The starting design is a helical minibinder of 63 residues, set against a DNA packaging protein from Alphaproteobacteria.

Target sequence: MKYTPEMVDAMVWGEEPPVEGSPVVSAAELGEWLGIAPNRIHALGRDGILPRVEGTRYPLRAAVLAYCDHARALARGKQVDAELAAEKLRLAKANAEKVETANAKLRGELIPAAEVEREWAAVLRGVRAAMLAVPSRVAQTSGHLTPHDIAAIDREVRDALEEAAHD

Starting binder sequence: MSKSNKKKIKKMAKKHGLSDIQTKVVEIALFLFSKKFKIFRKLNDETAEEIVKIFKKHLPILL

The two are predicted to dock like this:
């Protein structure tokens, strides 16, 4: 092969190199320039992506330009796929936020929820008060119970409230 | 209260570590509040879980 990487760089960057007399190279030589296996060069040639002369040889400058055009087209397709995936992710996030907002609105439509929590707390305070009054009410209506019996009832009531309050 | 709601509440109560007595307290509260608040009449699993968390949060008032 007669071309250096520097000469290929000049051709890629749009400098005006000599056009005529471009060498014709083997698939192995072209593969060394492009960093791909010779069987891949032959496959690209069969697919019409790389220009061929004499069946199995390649005009170096034209083949490099065609490969670069092919690589740019592939990268452009990959970028479009990445942009679509990013848009799908963005839409999925927006939908998840919409569902979370709807659930928060449902909880905020329970502003009856603040009212429900206040009423629940009031119910619990009422239950506590009613239960704690049981020992003295029993003492008033059952005159045969001893102070020890009443204290045992009081302890059991308090234990029950504690069990309902704790995990 | 419907059998479906009761089943969902029992499921979520077990998930969140409520005792049997705490679970019964929540079920009774759900029954009483379903007469007043529409949200308690039809529950999905997510709503049932939030209800159990809210009612459990306030149980220490009994102390």
């Amino acid at each position: 092969m007669k071309y250096t990487p520097e000469m290929v760089d000049a051709m890629v960057w749009g400098e005006e190199p000599p056009v005529e007399g471009s060498p014709v190279v083997s698939a192995a030589e072209l593969g060394e320039w492009l960093g791909i296996a010779p069987n891949r060069i032959h496959a690209l040639g069969r697919d019409g992506i790389l220009p061929r002369v004499e069946g199995t040889r390649y005009p170096l400058r034209a083949a490099v330009l065609a490969y670069c055009d092919h690589a740019r087209a592939l990268a452009r397709g990959k970028q479009v796929d990445a942009e679509l995936a990013a848009e799908k992710l963005r839409l999925a996030k927006a939908n998840a936020e919409k569902v979370e907002t709807a659930n928060a609105k449902l909880r905020g439509e329970l502003i009856p929820a603040a009212e429900v929590e206040r009423e629940w707390a009031a119910v619990l305070r009422g239950v506590r008060a009613a239960m704690l009054a049981v020992p003295s009410r029993v003492a008033q209506t059952s005159g045969h119970l001893t102070p020890h019996d009443i204290a045992a009832i009081d302890r059991e009531v308090r234990d029950a409230l504690e069990e309902a309050a704790h995990d | 209260m419907s059998k479906s709601n009761k089943k969902k509440i029992k499921k979520m109560a077990k998930k969140h570590g409520l005792s049997d007595i705490q679970t019964k307290v929540v079920e009774i509260a759900l029954f009483l509040f379903s007469k007043k608040f529409k949200i308690f009449r039809k529950l999905n699993d997510e709503t049932a879980e939030e209800i159990v968390k809210i009612f459990k949060k306030h149980l220490p008032i009994l102390l």

The binder's second and third helices lie across a largely helical surface of the target. Binder Val25, Ala29, Phe33, Phe55 and His58 gather around target Trp120, while binder Ile61 and Leu62 rest on target Leu124 and its neighbors. Binder Lys36 forms a salt bridge with target Glu119. Every residue numbered above 100 here belongs to the target. All structures and outcomes come from a predictive model, and no binding has been measured.

## Step 1: Leu30

In this model, changing leucine 30 to alanine appears to leave the binder better at binding the target. Neither side chain at this second-helix position touches the target consistently, so the contacts offer no explanation. The edit is kept, and this design becomes the running best.

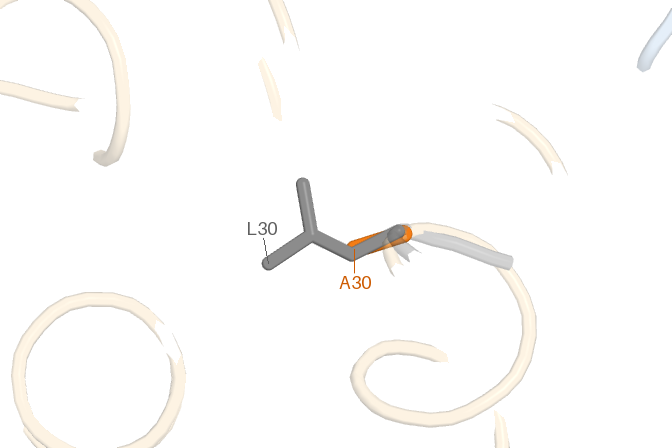
Leucine 30 to alanine, with the old side chain gray and the new one orange; target residues, blue in the close-ups, are too distant to appear. Dashes in these pictures mark polar contacts in a single prediction; the text follows the consensus of the predictions, so the two can differ.

## Step 2: Ser19

Grafting serine 19 to isoleucine onto the running best is predicted to loosen its grip greatly. The loop serine has no stable target contact, yet the variant cannot be placed reliably. A small polar residue may help start the following helix. Serine stays.

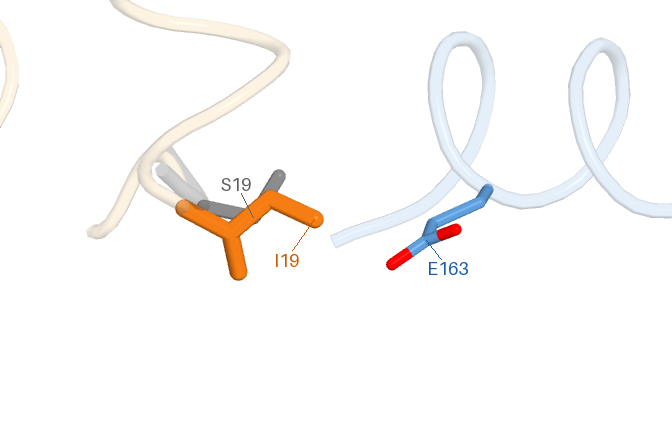
Serine 19 to isoleucine, overlaid on the earlier pose, near target Glu163.

## Step 3: Leu59

The modeled complex suggests that leucine 59 to glutamine loosens binding. Where the third-helix leucine only grazes the target, glutamine hydrogen-bonds to Asp167 and the Ala165 backbone. Contacts shift elsewhere, however: binder Val25 leaves Trp120, and Phe37 leaves Glu115 and Val116. These losses may outweigh the gains, and the edit is dropped.

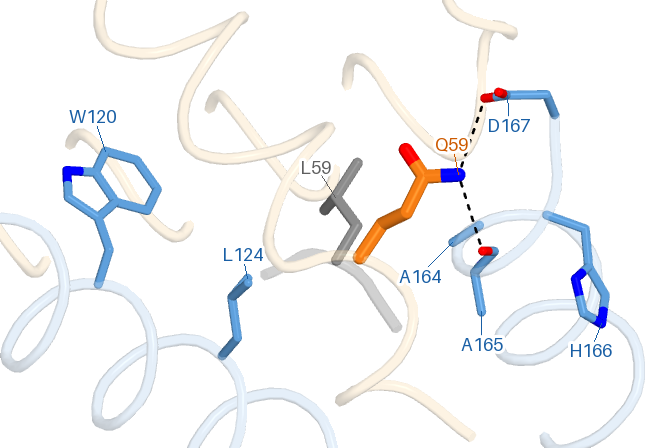
Leucine 59 to glutamine, with target Ala165 and Asp167.

## Step 4: His58

In this model, histidine 58 to phenylalanine leaves binding about the same. Both rings lie against Trp120 from the third helix. Phenylalanine also reaches Glu117, but binder Lys57 loses its salt bridge there, perhaps canceling any gain. Histidine stays.

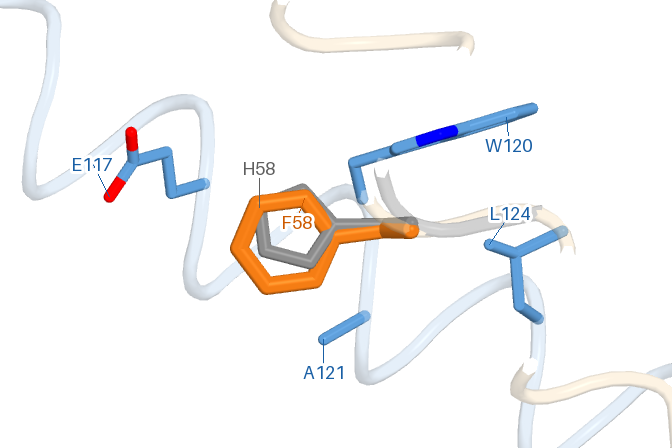
Histidine 58 to phenylalanine, beside target Glu117 and Trp120.

## Step 5: Ile39

Grafting isoleucine 39 to serine onto the running best improves its predicted grip. The loop isoleucine has no lasting contact, whereas serine hydrogen-bonds to the backbone of Glu109 and Leu110 and nestles against Ile111. A small hydroxyl-bearing side chain plausibly suits this stretch of accessible backbone. The edit is carried forward.

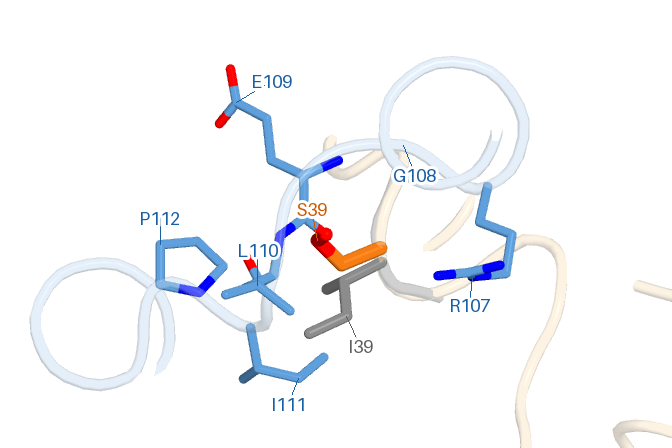
Isoleucine 39 to serine, with the old binder overlaid on the new pose, near target Glu109, Leu110 and Ile111.

## Step 6: Ile21, Ile54 and Leu62

The modeled complex suggests that isoleucine 21 to leucine, isoleucine 54 to leucine and leucine 62 to phenylalanine together tighten binding. On the second helix, Leu21 adds Ala160 and Ala164 to its contact with Glu163. On the third, Leu54 exchanges Ala113 for Trp120, and Phe62 keeps Leu124, Leu161 and Ala164 while trading Val127 for Arg128 and Ala165. Closer nonpolar packing is a likely cause, though no single edit can be credited. All three are kept.

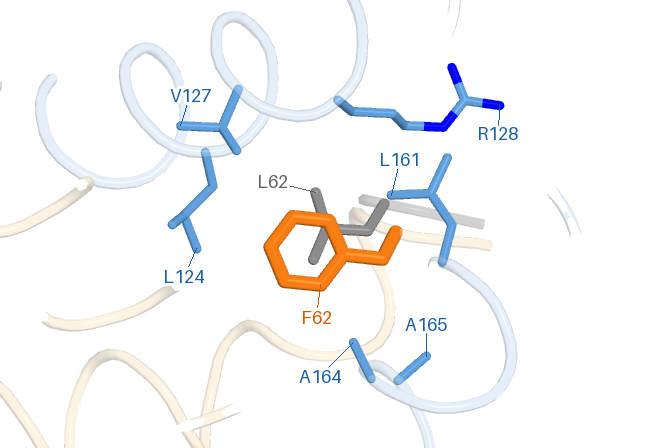
Leucine 62 to phenylalanine, among target Leu124, Arg128, Leu161 and Ala164.

## Step 7: Phe37, His58 and Phe62

In this model, phenylalanine 37 to asparagine, histidine 58 to leucine and phenylalanine 62 to methionine leave the binder far worse at binding. No dependable pose emerges. The edits remove rings from Ile111, Trp120 and the Leu124 patch at once, so their effects cannot be separated. None is kept.

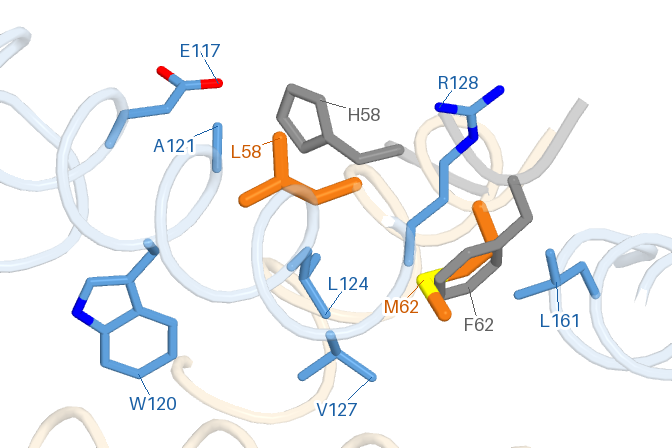
Phenylalanine 62 to methionine and histidine 58 to leucine, near target Trp120, Leu124 and Leu161.

## Step 8: Leu54

Grafting leucine 54 to lysine onto the running best loosens its predicted grip. Lysine still touches Trp120 and forms a salt bridge with Glu117, but binder Val26 loses Trp120. An exposed ion pair competes with water and may not replace leucine's nonpolar fit. Leucine stays.

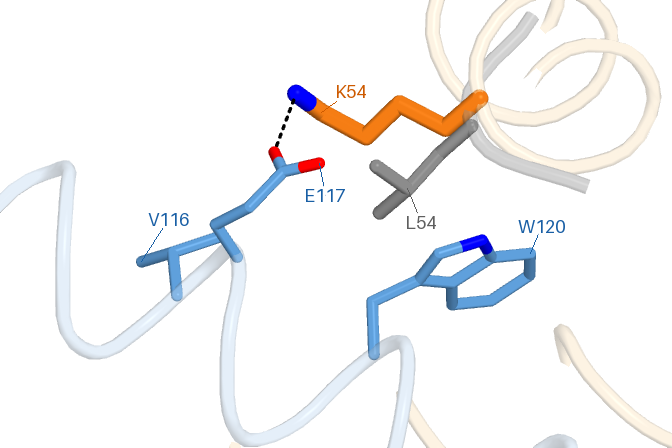
Leucine 54 to lysine, beside target Glu117 and Trp120.

## Step 9: Phe33 and Phe62

The modeled complex suggests that phenylalanine 33 to leucine with phenylalanine 62 to methionine loosens binding sharply. In the running best, Phe33 spans Glu119, Trp120 and Val123 from the second helix, while Phe62 covers the Leu124 patch. With both rings gone the placement is uncertain, and either loss could be responsible. Both edits are discarded.

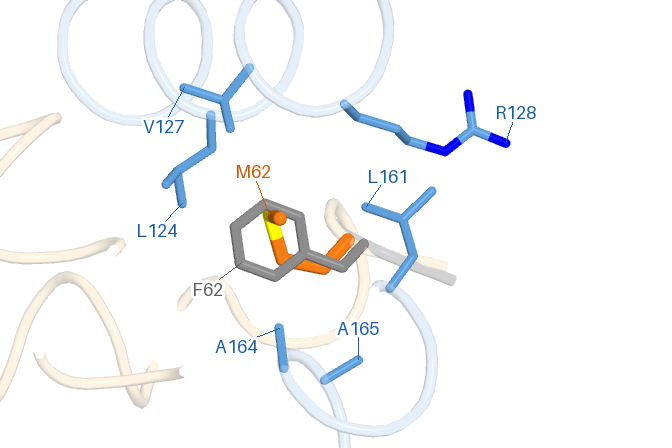
Phenylalanine 62 to methionine, near target Leu124, Val127 and Leu161.

## Step 10: Phe62

In this model, phenylalanine 62 to tyrosine leaves the binder far worse at binding, with no trustworthy pose. The only addition is a hydroxyl, which probably lacks room or a hydrogen-bond partner among Leu124, Leu161 and Ala164. Phenylalanine stays.

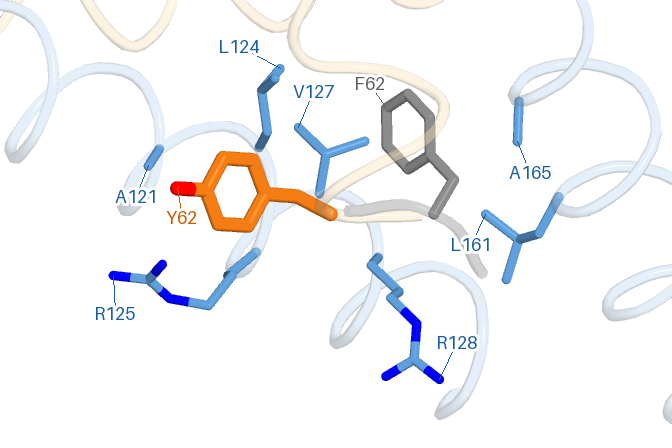
Phenylalanine 62 to tyrosine, overlaid on the earlier pose, near target Leu124, Arg128 and Leu161.

## Step 11: Ile61

Grafting isoleucine 61 to glutamate onto the running best is expected to loosen its grip severely. Isoleucine covers Ala121, Leu124 and Arg125 from the third helix; the variant finds no convincing position. Despite the nearby arginine, burying a charge here seems too costly. The edit is dropped.

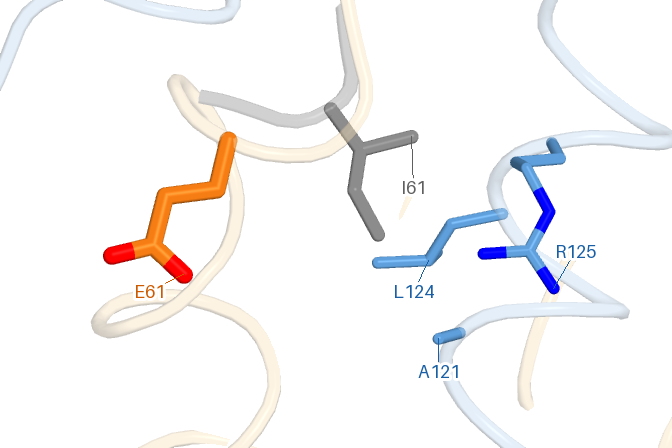
Isoleucine 61 to glutamate, overlaid on the earlier pose, near target Ala121, Leu124 and Arg125.

## Step 12: Ala30 and Phe55

The modeled complex suggests that alanine 30 to glutamate with phenylalanine 55 to methionine loosens binding greatly, leaving the pose unresolved. Ala30 brushes Trp120, and Phe55 lies against Trp120 and Leu124 from the third helix. The new charge, the missing ring or both may disturb this cluster. Neither is kept.

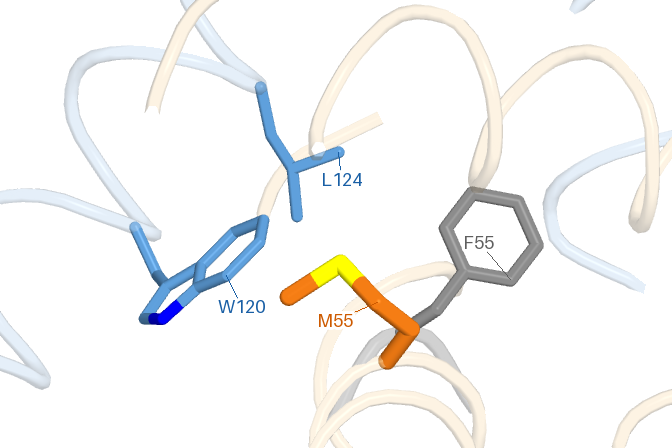
Phenylalanine 55 to methionine, beside target Trp120 and Leu124.

## Step 13: Lys56 and Lys57

In this model, lysine 56 to histidine with lysine 57 to glutamate leaves the binder worse at binding. His56 turns a glancing contact with Asp167 into a hydrogen bond, but Glu57 replaces a salt bridge to Glu117 with a like charge. Repulsion is a plausible cause, though not isolated. Both third-helix lysines stay.

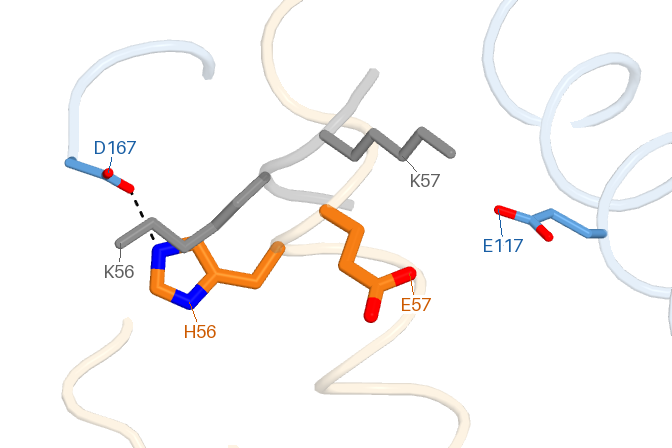
Lysine 56 to histidine and lysine 57 to glutamate, with target Asp167 and Glu117.

## Step 14: Phe37

Grafting phenylalanine 37 to leucine onto the running best loosens its predicted grip. The loop phenylalanine reaches Ile111 and Glu119, whereas leucine only skims Glu119, and binder Lys36 loses Val123. The smaller side chain apparently cannot span the gap. Phenylalanine stays.

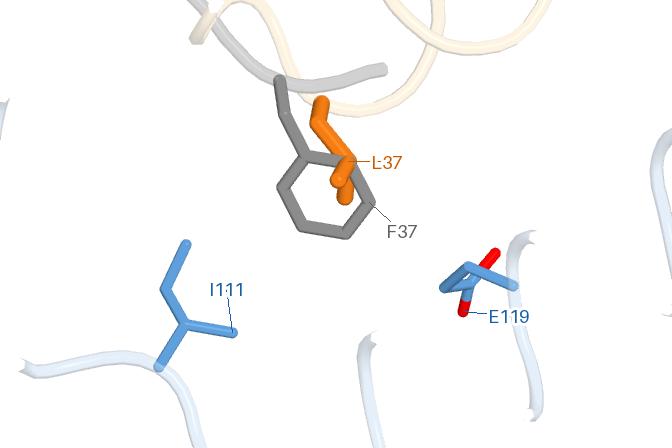
Phenylalanine 37 to leucine, near target Ile111 and Glu119.

## Step 15: Ile51 and Leu59

The modeled complex suggests that isoleucine 51 to leucine with leucine 59 to glutamine tightens binding. Position 51, on the third helix, keeps its packing against Trp120 and adds a hydrogen bond through its backbone. Gln59 still touches Ala165 and bonds to the Ala164 backbone. Elsewhere, binder Ser19 gains a hydrogen bond to Glu163, and Ala30 settles against Trp120 as Phe55 leaves it. Glutamine alone lowered predicted binding in step 3, so its value may depend on Leu51 or the intervening edits. Both are carried forward.

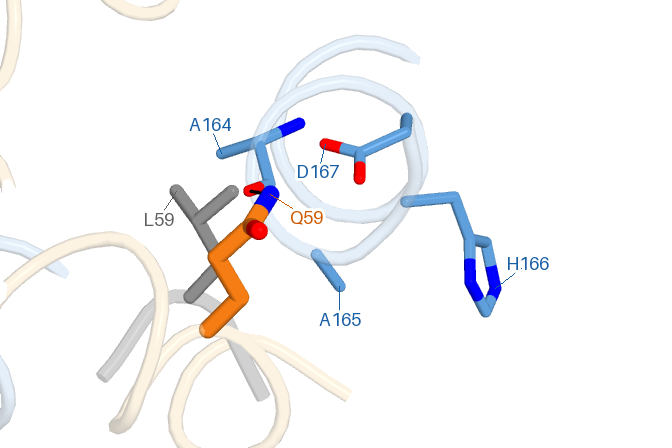
Leucine 59 to glutamine, beside target Ala164 and Ala165.

## Step 16: Glu27 and Phe55

In this model, glutamate 27 to isoleucine with phenylalanine 55 to tyrosine leaves binding essentially unchanged. Position 27, on the second helix, makes no persistent contact either way. Tyr55 keeps Leu124, and its hydroxyl finds the Ala164 backbone, which may explain why it is tolerated. The running best stands.

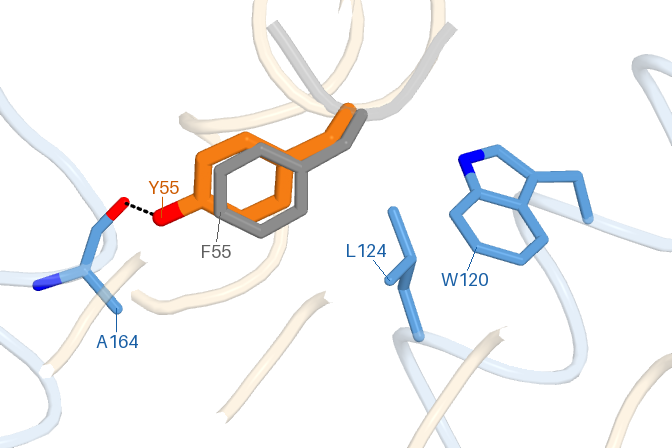
Phenylalanine 55 to tyrosine, with target Leu124 and Ala164.

## Step 17: Ala29, Phe55 and Lys56

Grafting alanine 29 to leucine, phenylalanine 55 to tryptophan and lysine 56 to histidine onto the running best greatly loosens its predicted grip. No reliable arrangement is found. Ala29 sits against Trp120 and Phe55 against Leu124, so enlarging them may overfill the interface, though His56 cannot be excluded as a cause. All are dropped.

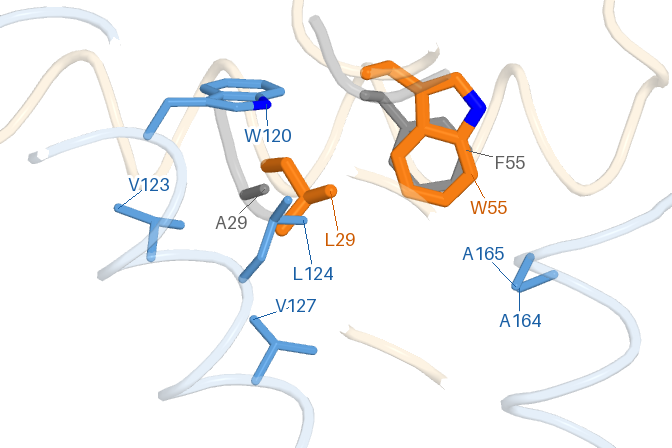
Alanine 29 to leucine and phenylalanine 55 to tryptophan, near target Trp120, Val123 and Leu124.

## Step 18: Leu21 and Leu54

The modeled complex suggests that leucine 21 to aspartate with leucine 54 to proline loosens binding drastically, leaving the placement in doubt. Aspartate would bring a negative charge toward Glu163, and proline could kink the helix beside Glu117 and Trp120. Either might suffice. Both leucines stay.

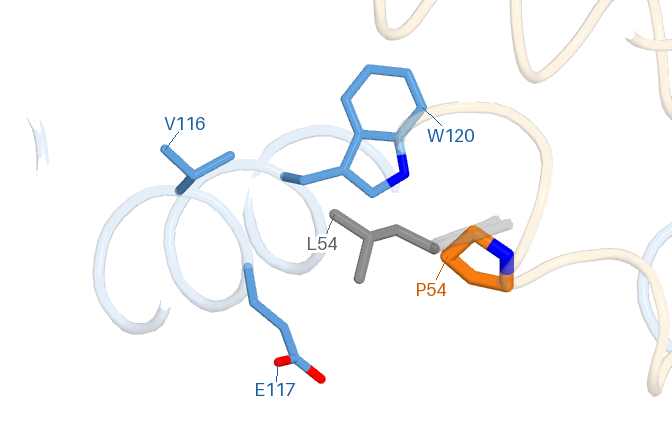
Leucine 54 to proline, overlaid on the earlier pose, near target Glu117 and Trp120.

## Step 19: Lys36

In this model, lysine 36 to methionine leaves the binder about as good at binding as before. Methionine keeps the second helix's contact with Val123 but loses the salt bridge to Glu119, suggesting that this ion pair adds little. Lysine stays.

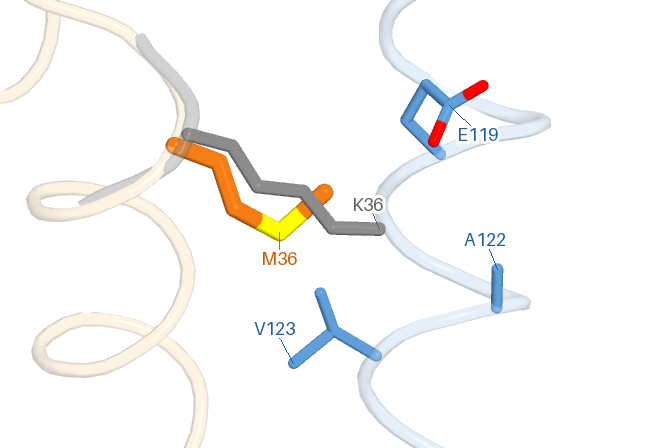
Lysine 36 to methionine, beside target Glu119 and Val123.

## What the target wants

The best design overall comes from step 15. It carries Leu21, Ala30, Ser39, Leu51, Leu54, Gln59 and Phe62, and is predicted to bind far better than the start, with a confidently modeled interface.

Final binder sequence: MSKSNKKKIKKMAKKHGLSDLQTKVVEIAAFLFSKKFKSFRKLNDETAEELVKLFKKHQPIFL

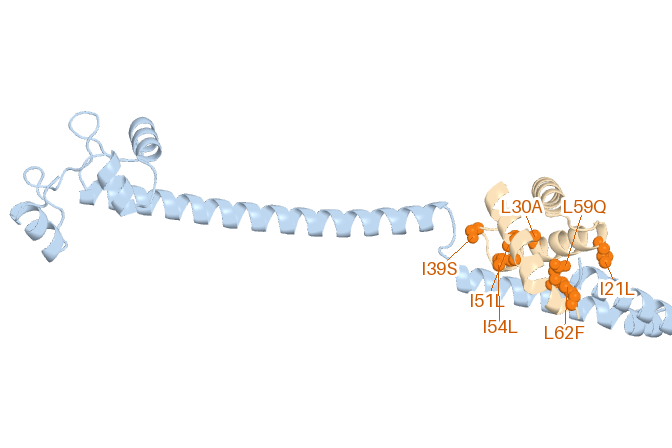
The final complex, with the target pale blue, the binder pale orange and side chains that differ from the start as orange spheres.

The predictions favor a nonpolar collar around target Trp120, formed by binder Val26, Ala29, Ala30, Phe33, Leu51 and Leu54. A second anchor sets Phe55, Ile61 and Phe62 against target Leu124, with Phe62 reaching Leu161. At the edges, they favor phenylalanine over leucine at 37, a small polar residue at 39 and serine at 19. Lys57 complements target Glu117, while Gln59's backbone hydrogen bond appears useful only in the right setting. Positions 36 and 58 allow some substitution.

The predictions argue against a hydroxyl at 62, an acid at 61 and lysine at 54. Less certainly, because these edits come in groups, they disfavor acids at 21, 30 and 57, extra bulk at 29 and 55, removing rings at 33, 55 and 62, and proline within the third helix. In these models, a new hydrogen bond or salt bridge is no gain in itself if the surrounding packing suffers.